How does a binder grip a patch of leucine and isoleucine side chains hemmed in by charges? Covering the greasy part shields it from water, but any charged group buried along the way needs a new partner. That is the problem posed by a largely helical site on a HEPN domain-containing protein from Sedimentibacter.

Target sequence: MATYLEIAENEYKFLIETLEIGDYANVAYKSQQASEKYLKHLVEIKGEPSKNVRELLHTHSLQSLYRYLKNTLDIEIELDISELSLLTSLYYDVRYPNINYFIPDKREAMLYIEITKEIRRKVLAIIEE

Starting nanobody: EVQLVESGGGTVQPGGSLRLSCEVSGTNFSKLFTGWDRQAPGKQRELVATILDSGIAAYADSVKGRFAISRDKDKNTVYLEMNNLKPEDTAVYYCDVARIYSANLRRYRSWGQGTQVTVSS

Numbering runs sequentially along each chain, not by an antibody scheme. All structures and outcomes here are computed, and real binding may differ.

At the start, the binder's CDR2 loop lies across target Leu111 and Ile115, while binder Asp37 and Asp96 form salt bridges with target Arg107. Each round applies substitutions to the parent sequence, the best design so far.

Round 1 makes L52T+I56P in CDR2. Binder Leu52 rests on target Glu83, Leu111 and Ile115, and binder Ile56 on Glu114 and Ile115. The predicted effect is neutral, and the parent sequence stays. The pose shifts: threonine only grazes its neighbours, and proline meets target Glu114 and Glu118. Binder Phe33 picks up target Glu83 and Ile115, perhaps compensating.

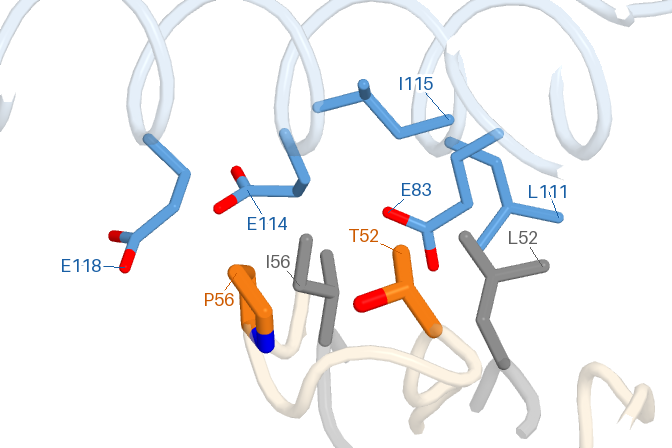
L52T+I56P near target Glu83, Leu111 and Ile115, with old side chains gray, new ones orange and target residues blue. The close-ups each come from a single predicted structure, whose polar contacts are dashed; some don't hold up in repeat predictions, and the text doesn't count them.

Round 2 tries I100L+Y101G in CDR3, where binder Ile100 brushes target Leu86 and binder Tyr101 has no lasting partner. By the model, this design is more likely to bind, and it becomes the parent sequence. Leu100 settles against target Leu86 and Leu111, a good hydrophobic match. Glycine may let the loop sit closer, though the two effects cannot be separated.

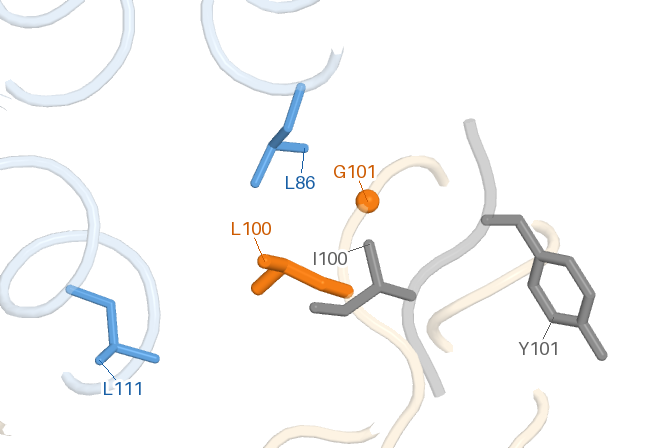
I100L+Y101G beside target Leu86 and Leu111, with the old binder overlaid on the new pose.

Round 3 brings K31R+G35P+S54Y. Binder Lys31 and Ser54 hydrogen-bond to target Ser82 and Glu83, respectively, while Gly35 holds nothing. The predicted effect is negative. Arginine now leans on target Leu86, proline on Arg107 and tyrosine on Asp80, Ser82 and Glu83, but both hydrogen bonds vanish. Their loss, or proline's constraint on the backbone, may outweigh the added packing.

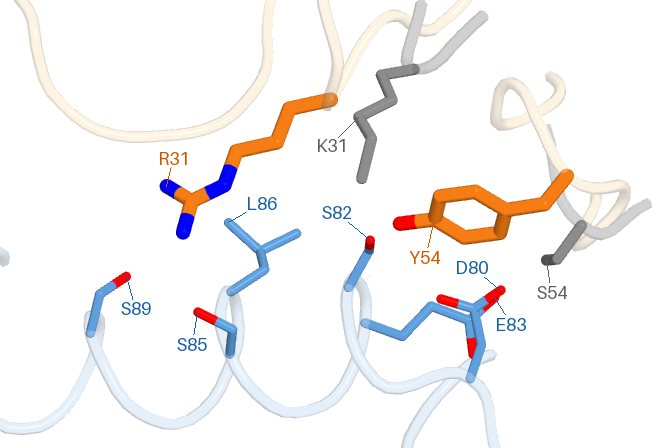
K31R and S54Y near target Asp80, Ser82, Glu83 and Leu86.

Round 4 is L52F+I56Y+L100E. These binder residues together cover target Leu86, Leu111, Ile115 and nearby glutamates. The variant is far less likely to bind, by the model, and is dropped. No reliable pose emerges, so any reason is a guess: the rings may crowd CDR2, or glutamate may suit the leucine patch poorly.

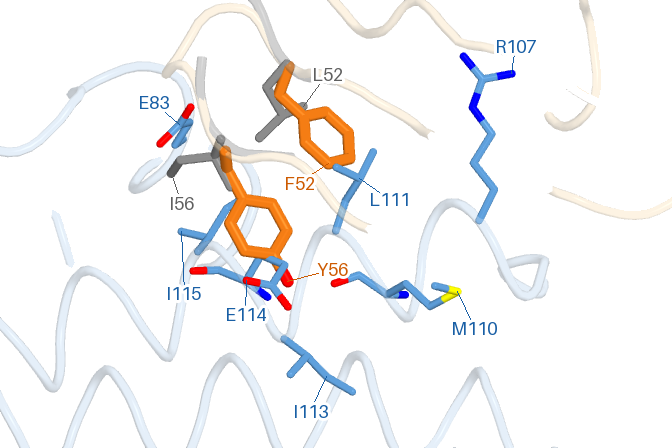
L52F and I56Y overlaid on the earlier pose, near target Glu83, Leu111, Glu114 and Ile115.

Round 5 makes S102T+R109Y. Binder Ser102 touches target Asn100, and binder Arg109 pairs with target Asp105 while sitting near the like charge of target Arg107. The prediction hardly moves, so the parent sequence stands. Threonine skims target Leu86, and tyrosine finds no regular partner. Removing an attraction and a repulsion together may come out even.

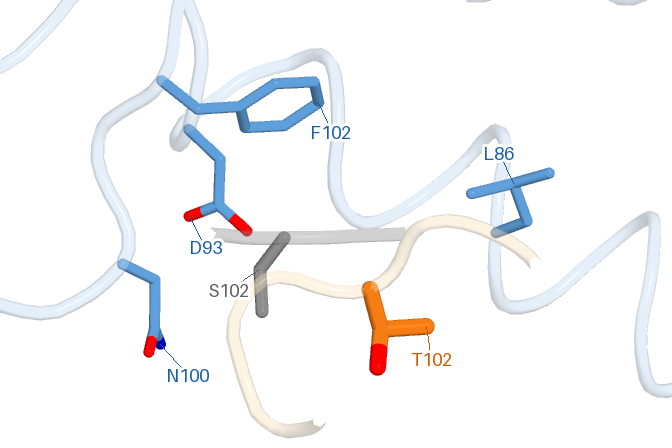
S102T among target Leu86, Asp93, Asn100 and Phe102.

In round 6, F33W+T34R+R106F, binder Phe33 lies against target Arg107 and Leu111, and Thr34 is unengaged. Binder Arg106 bonds to target Glu108 and the backbone of Ile103. Predicted binding is about the same, and nothing is adopted. Tryptophan keeps Leu111, while the other new residues make no lasting contact. The contacts do not explain why losing Arg106 is tolerated.

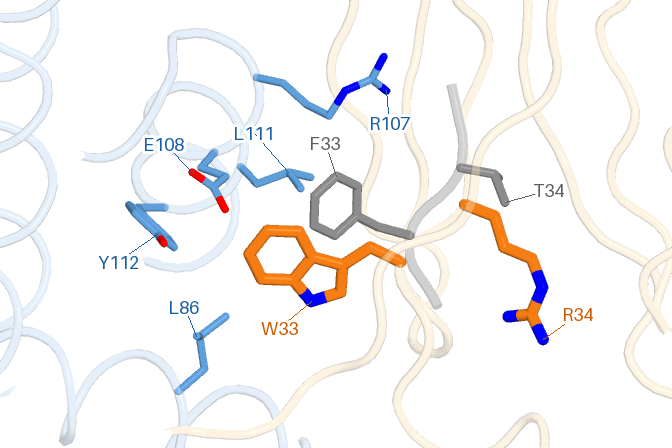
F33W and T34R near target Arg107, Glu108 and Leu111.

Round 7 tests K31T+G35D+A103V. Binder Lys31 bonds to target Ser82, Gly35 is free, and Ala103 lightly touches target Asn100, Tyr101 and Phe102. The model finds binding less likely. Asp35 gains a salt bridge to target Arg107 and valine meets Asn100, but the Ser82 bond goes, and binder Thr50 loses Arg107. That arginine already has acidic partners, so another may merely crowd it.

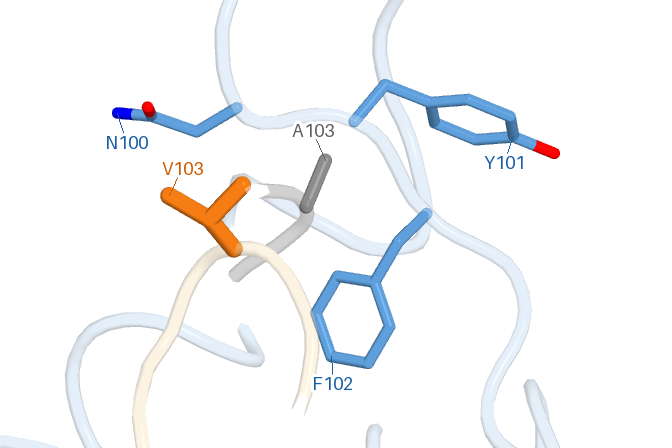
A103V beside target Asn100, Tyr101 and Phe102.

Round 8, G35S+D96V+A103T, revisits binder Gly35 and Ala103 and replaces Asp96, a salt-bridge partner of target Arg107. The predicted effect is negligible, leaving the parent sequence in place. Valine only grazes the arginine, and threonine makes no stable contact. Ser35 hydrogen-bonds to Arg107 and binder Ser102 to target Asp93, which may offset the lost bridge.

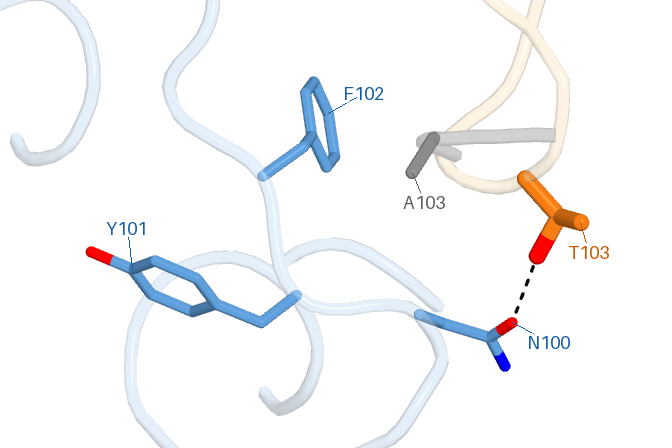
A103T next to target Asn100, Tyr101 and Phe102.

Round 9 pairs F33Y+A103V, at the binder ring touching target Arg107 and Leu111 and the alanine near target Asn100. The design is about as likely to bind, by the model, and is set aside. Tyrosine keeps the ring's contacts, and valine stays at the margin. This also makes A103V an unlikely sole cause of round 7's decline.

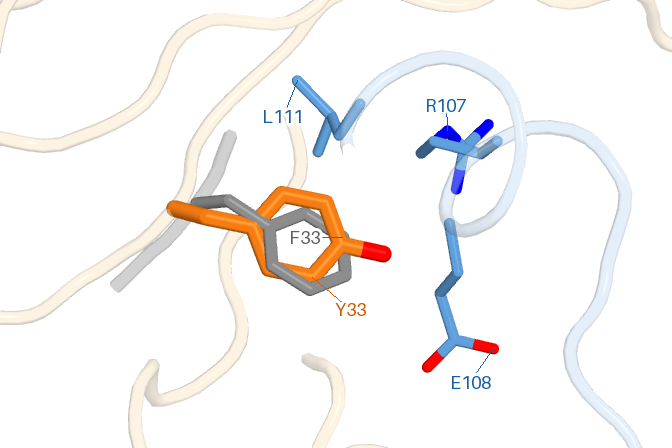
F33Y by target Arg107, Glu108 and Leu111.

Round 10 introduces A57D+L100V+G101T. Binder Ala57 skims target Glu114, Leu100 sits on target Leu86 and Leu111, and Gly101 lightly meets Leu86, Phe102 and Glu108. The predicted effect is strongly negative. Valine loses both leucines, probably because it is too short, and threonine only brushes Leu86. Asp57 remains peripheral, while binder Asp53 ends up near target Asp80, a possible repulsion.

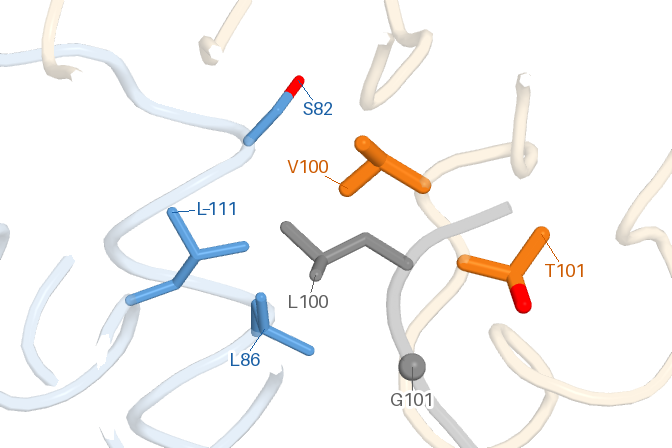
L100V and G101T near target Ser82, Leu86 and Leu111.

Round 11 makes K31N+L52I+N104S. Binder Lys31 bonds to target Ser82, Leu52 covers Glu83, Leu111 and Ile115, and Asn104 grazes Asn100. The model sees little difference, and the parent sequence remains. Isoleucine reproduces leucine's contacts, and serine still grazes Asn100. Asparagine gives up the Ser82 bond, which therefore seems dispensable.

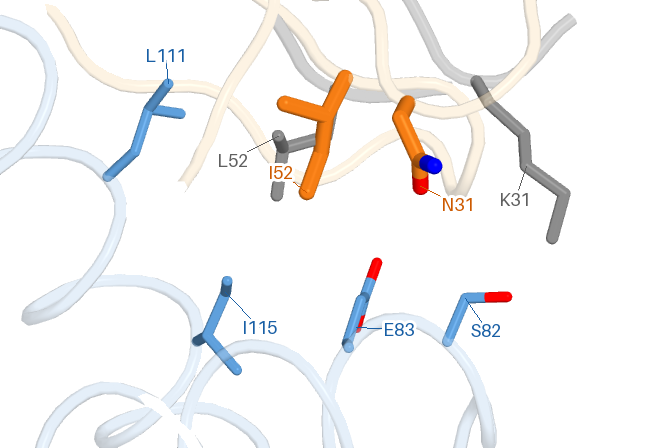
K31N and L52I with target Ser82, Glu83, Leu111 and Ile115.

Round 12 tries T50R+L100F. Binder Thr50 touches target Arg107 and Leu111, and Leu100 touches Leu86 and Leu111. Binding becomes much less likely in the model, which cannot place this variant with confidence. Plausibly the new arginine is repelled by target Arg107, or the larger side chains do not fit around Leu111.

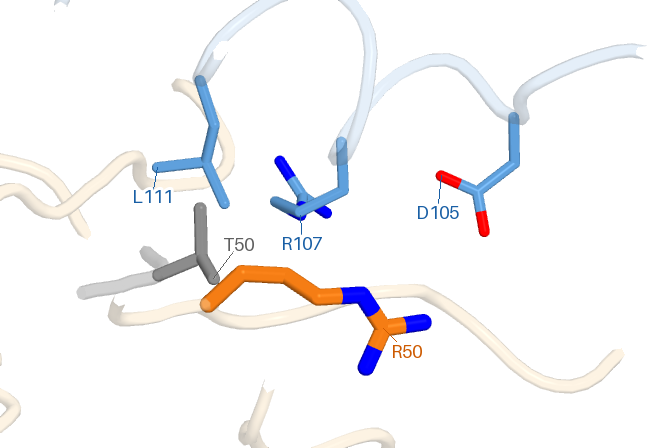
T50R near target Asp105, Arg107 and Leu111.

Round 13 combines F33V+L100I+R109Y. Binder Phe33 and Leu100 share target Leu111, while binder Arg109 sits between target Asp105 and Arg107. The predicted effect is positive, and this is the new parent sequence. Valine keeps Leu111, isoleucine meets target Leu86 and Glu108, and tyrosine has no firm partner. The backbone of binder Gly101 now hydrogen-bonds to Glu108, and binder Ser102 reaches target Asp93 and Phe102. A smaller residue 33 may let CDR3 settle, though no substitution is isolated.

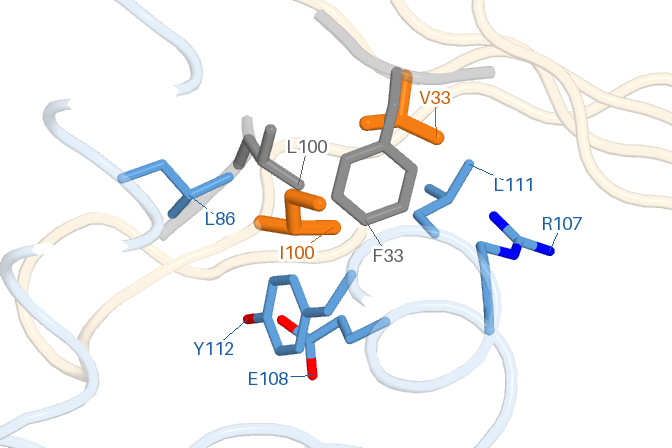
F33V and L100I near target Leu86, Arg107, Glu108 and Leu111.

Round 14 is I56V+A57M+G101Y. Binder Ile56 spans target Glu114, Ile115 and Glu118, Ala57 skims Glu114, and Gly101 bonds to Glu108. By the model, the result is less likely to bind and is discarded. Valine no longer reaches Glu118, methionine adds nothing, and the backbone bond disappears. Binder Ile100 and Ser102 lose contacts too, suggesting that tyrosine displaces the loop.

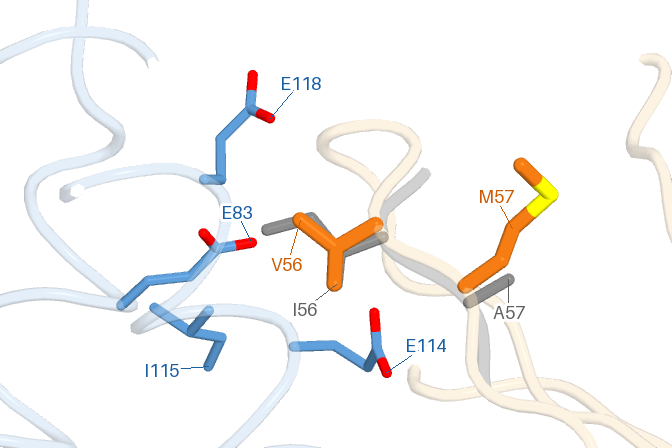
I56V and A57M beside target Glu114, Ile115 and Glu118.

Round 15 makes I100L+S102T+L105Q. Binder Ile100 touches target Leu86 and Glu108, Ser102 touches Asp93, Asn100 and Phe102, and Leu105 is now unengaged. The predicted effect is strongly positive, and the variant becomes the parent sequence. Leu100 covers target Glu108 and Leu111, while threonine and glutamine touch little or nothing. Binder Ala103 reaches target Asp93, and binder Arg107 bonds to the backbone of target Ile103. The loop may be better seated overall, since S102T brought no gain in round 5 and residue 100 has switched both ways in improved designs.

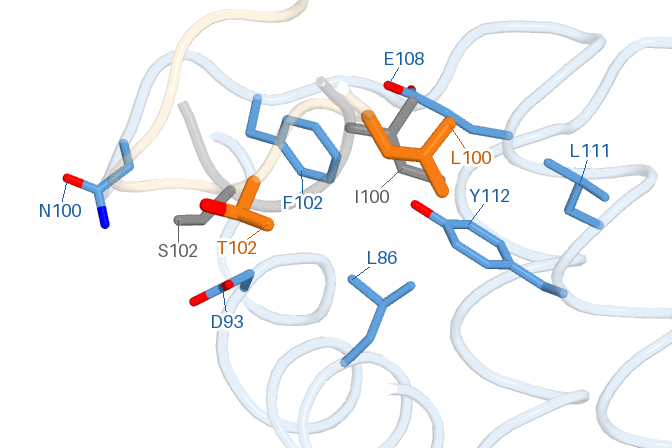
I100L and S102T near target Leu86, Phe102, Glu108 and Leu111.

Round 16 tests L32Y+Y109R. Binder Leu32 has no lasting contact, and binder Tyr109 by now hydrogen-bonds to target Asp105. The design is far less likely to bind, by the model. Tyr32 stays unengaged, and Arg109 presses against target Arg107 without regaining its salt bridge. Binder Gly101 loses Glu108, and Ala103 loses Asp93. Repulsion no longer balanced by attraction could explain the contrast with round 5, although L32Y may contribute.

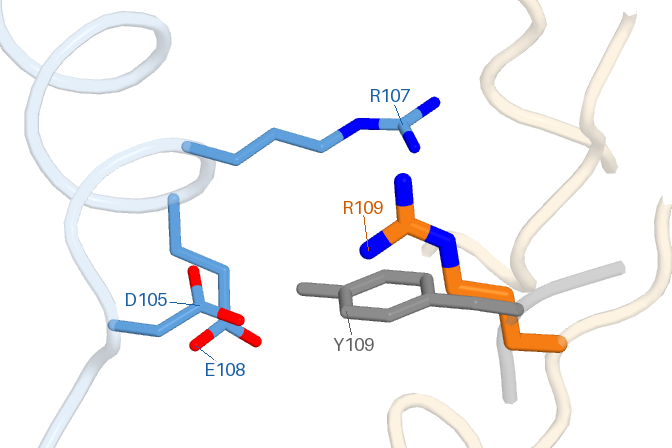
Y109R near target Asp105, Arg107 and Glu108.

The best design comes from round 15 and carries F33V+I100L+Y101G+S102T+L105Q+R109Y. It has a confidently modelled interface and is predicted to be far more likely to bind than the start.

Final sequence: EVQLVESGGGTVQPGGSLRLSCEVSGTNFSKLVTGWDRQAPGKQRELVATILDSGIAAYADSVKGRFAISRDKDKNTVYLEMNNLKPEDTAVYYCDVARLGTANQRRYYSWGQGTQVTVSS

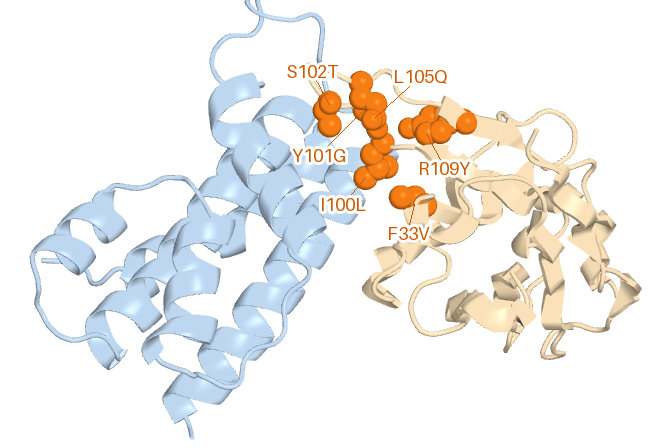
The final complex, with the target pale blue, the binder pale orange and side chains that differ from the start as orange spheres.

For this target, the predictions favor medium-sized aliphatic side chains over Leu86, Leu111 and Ile115: leucine or isoleucine at binder positions 52 and 100, and isoleucine at 56. Designs with valine, phenylalanine or glutamate at 100 all fare much worse, though always with other substitutions present. Glycine is favored at binder 101, where its backbone can bond to target Glu108, while position 33 tolerates valine or an aromatic ring.

The charged rim appears to want matched partners. Binder Asp37 and Asp96 pair with target Arg107, binder Ser54 bonds to Glu83, binder Arg107 bridges Asp105 and Glu108, and binder Tyr109 bonds to Asp105. The predictions argue against crowding target Arg107, whether with arginine at binder 50 or 109 or with proline or aspartate at 35, and against larger side chains at 101.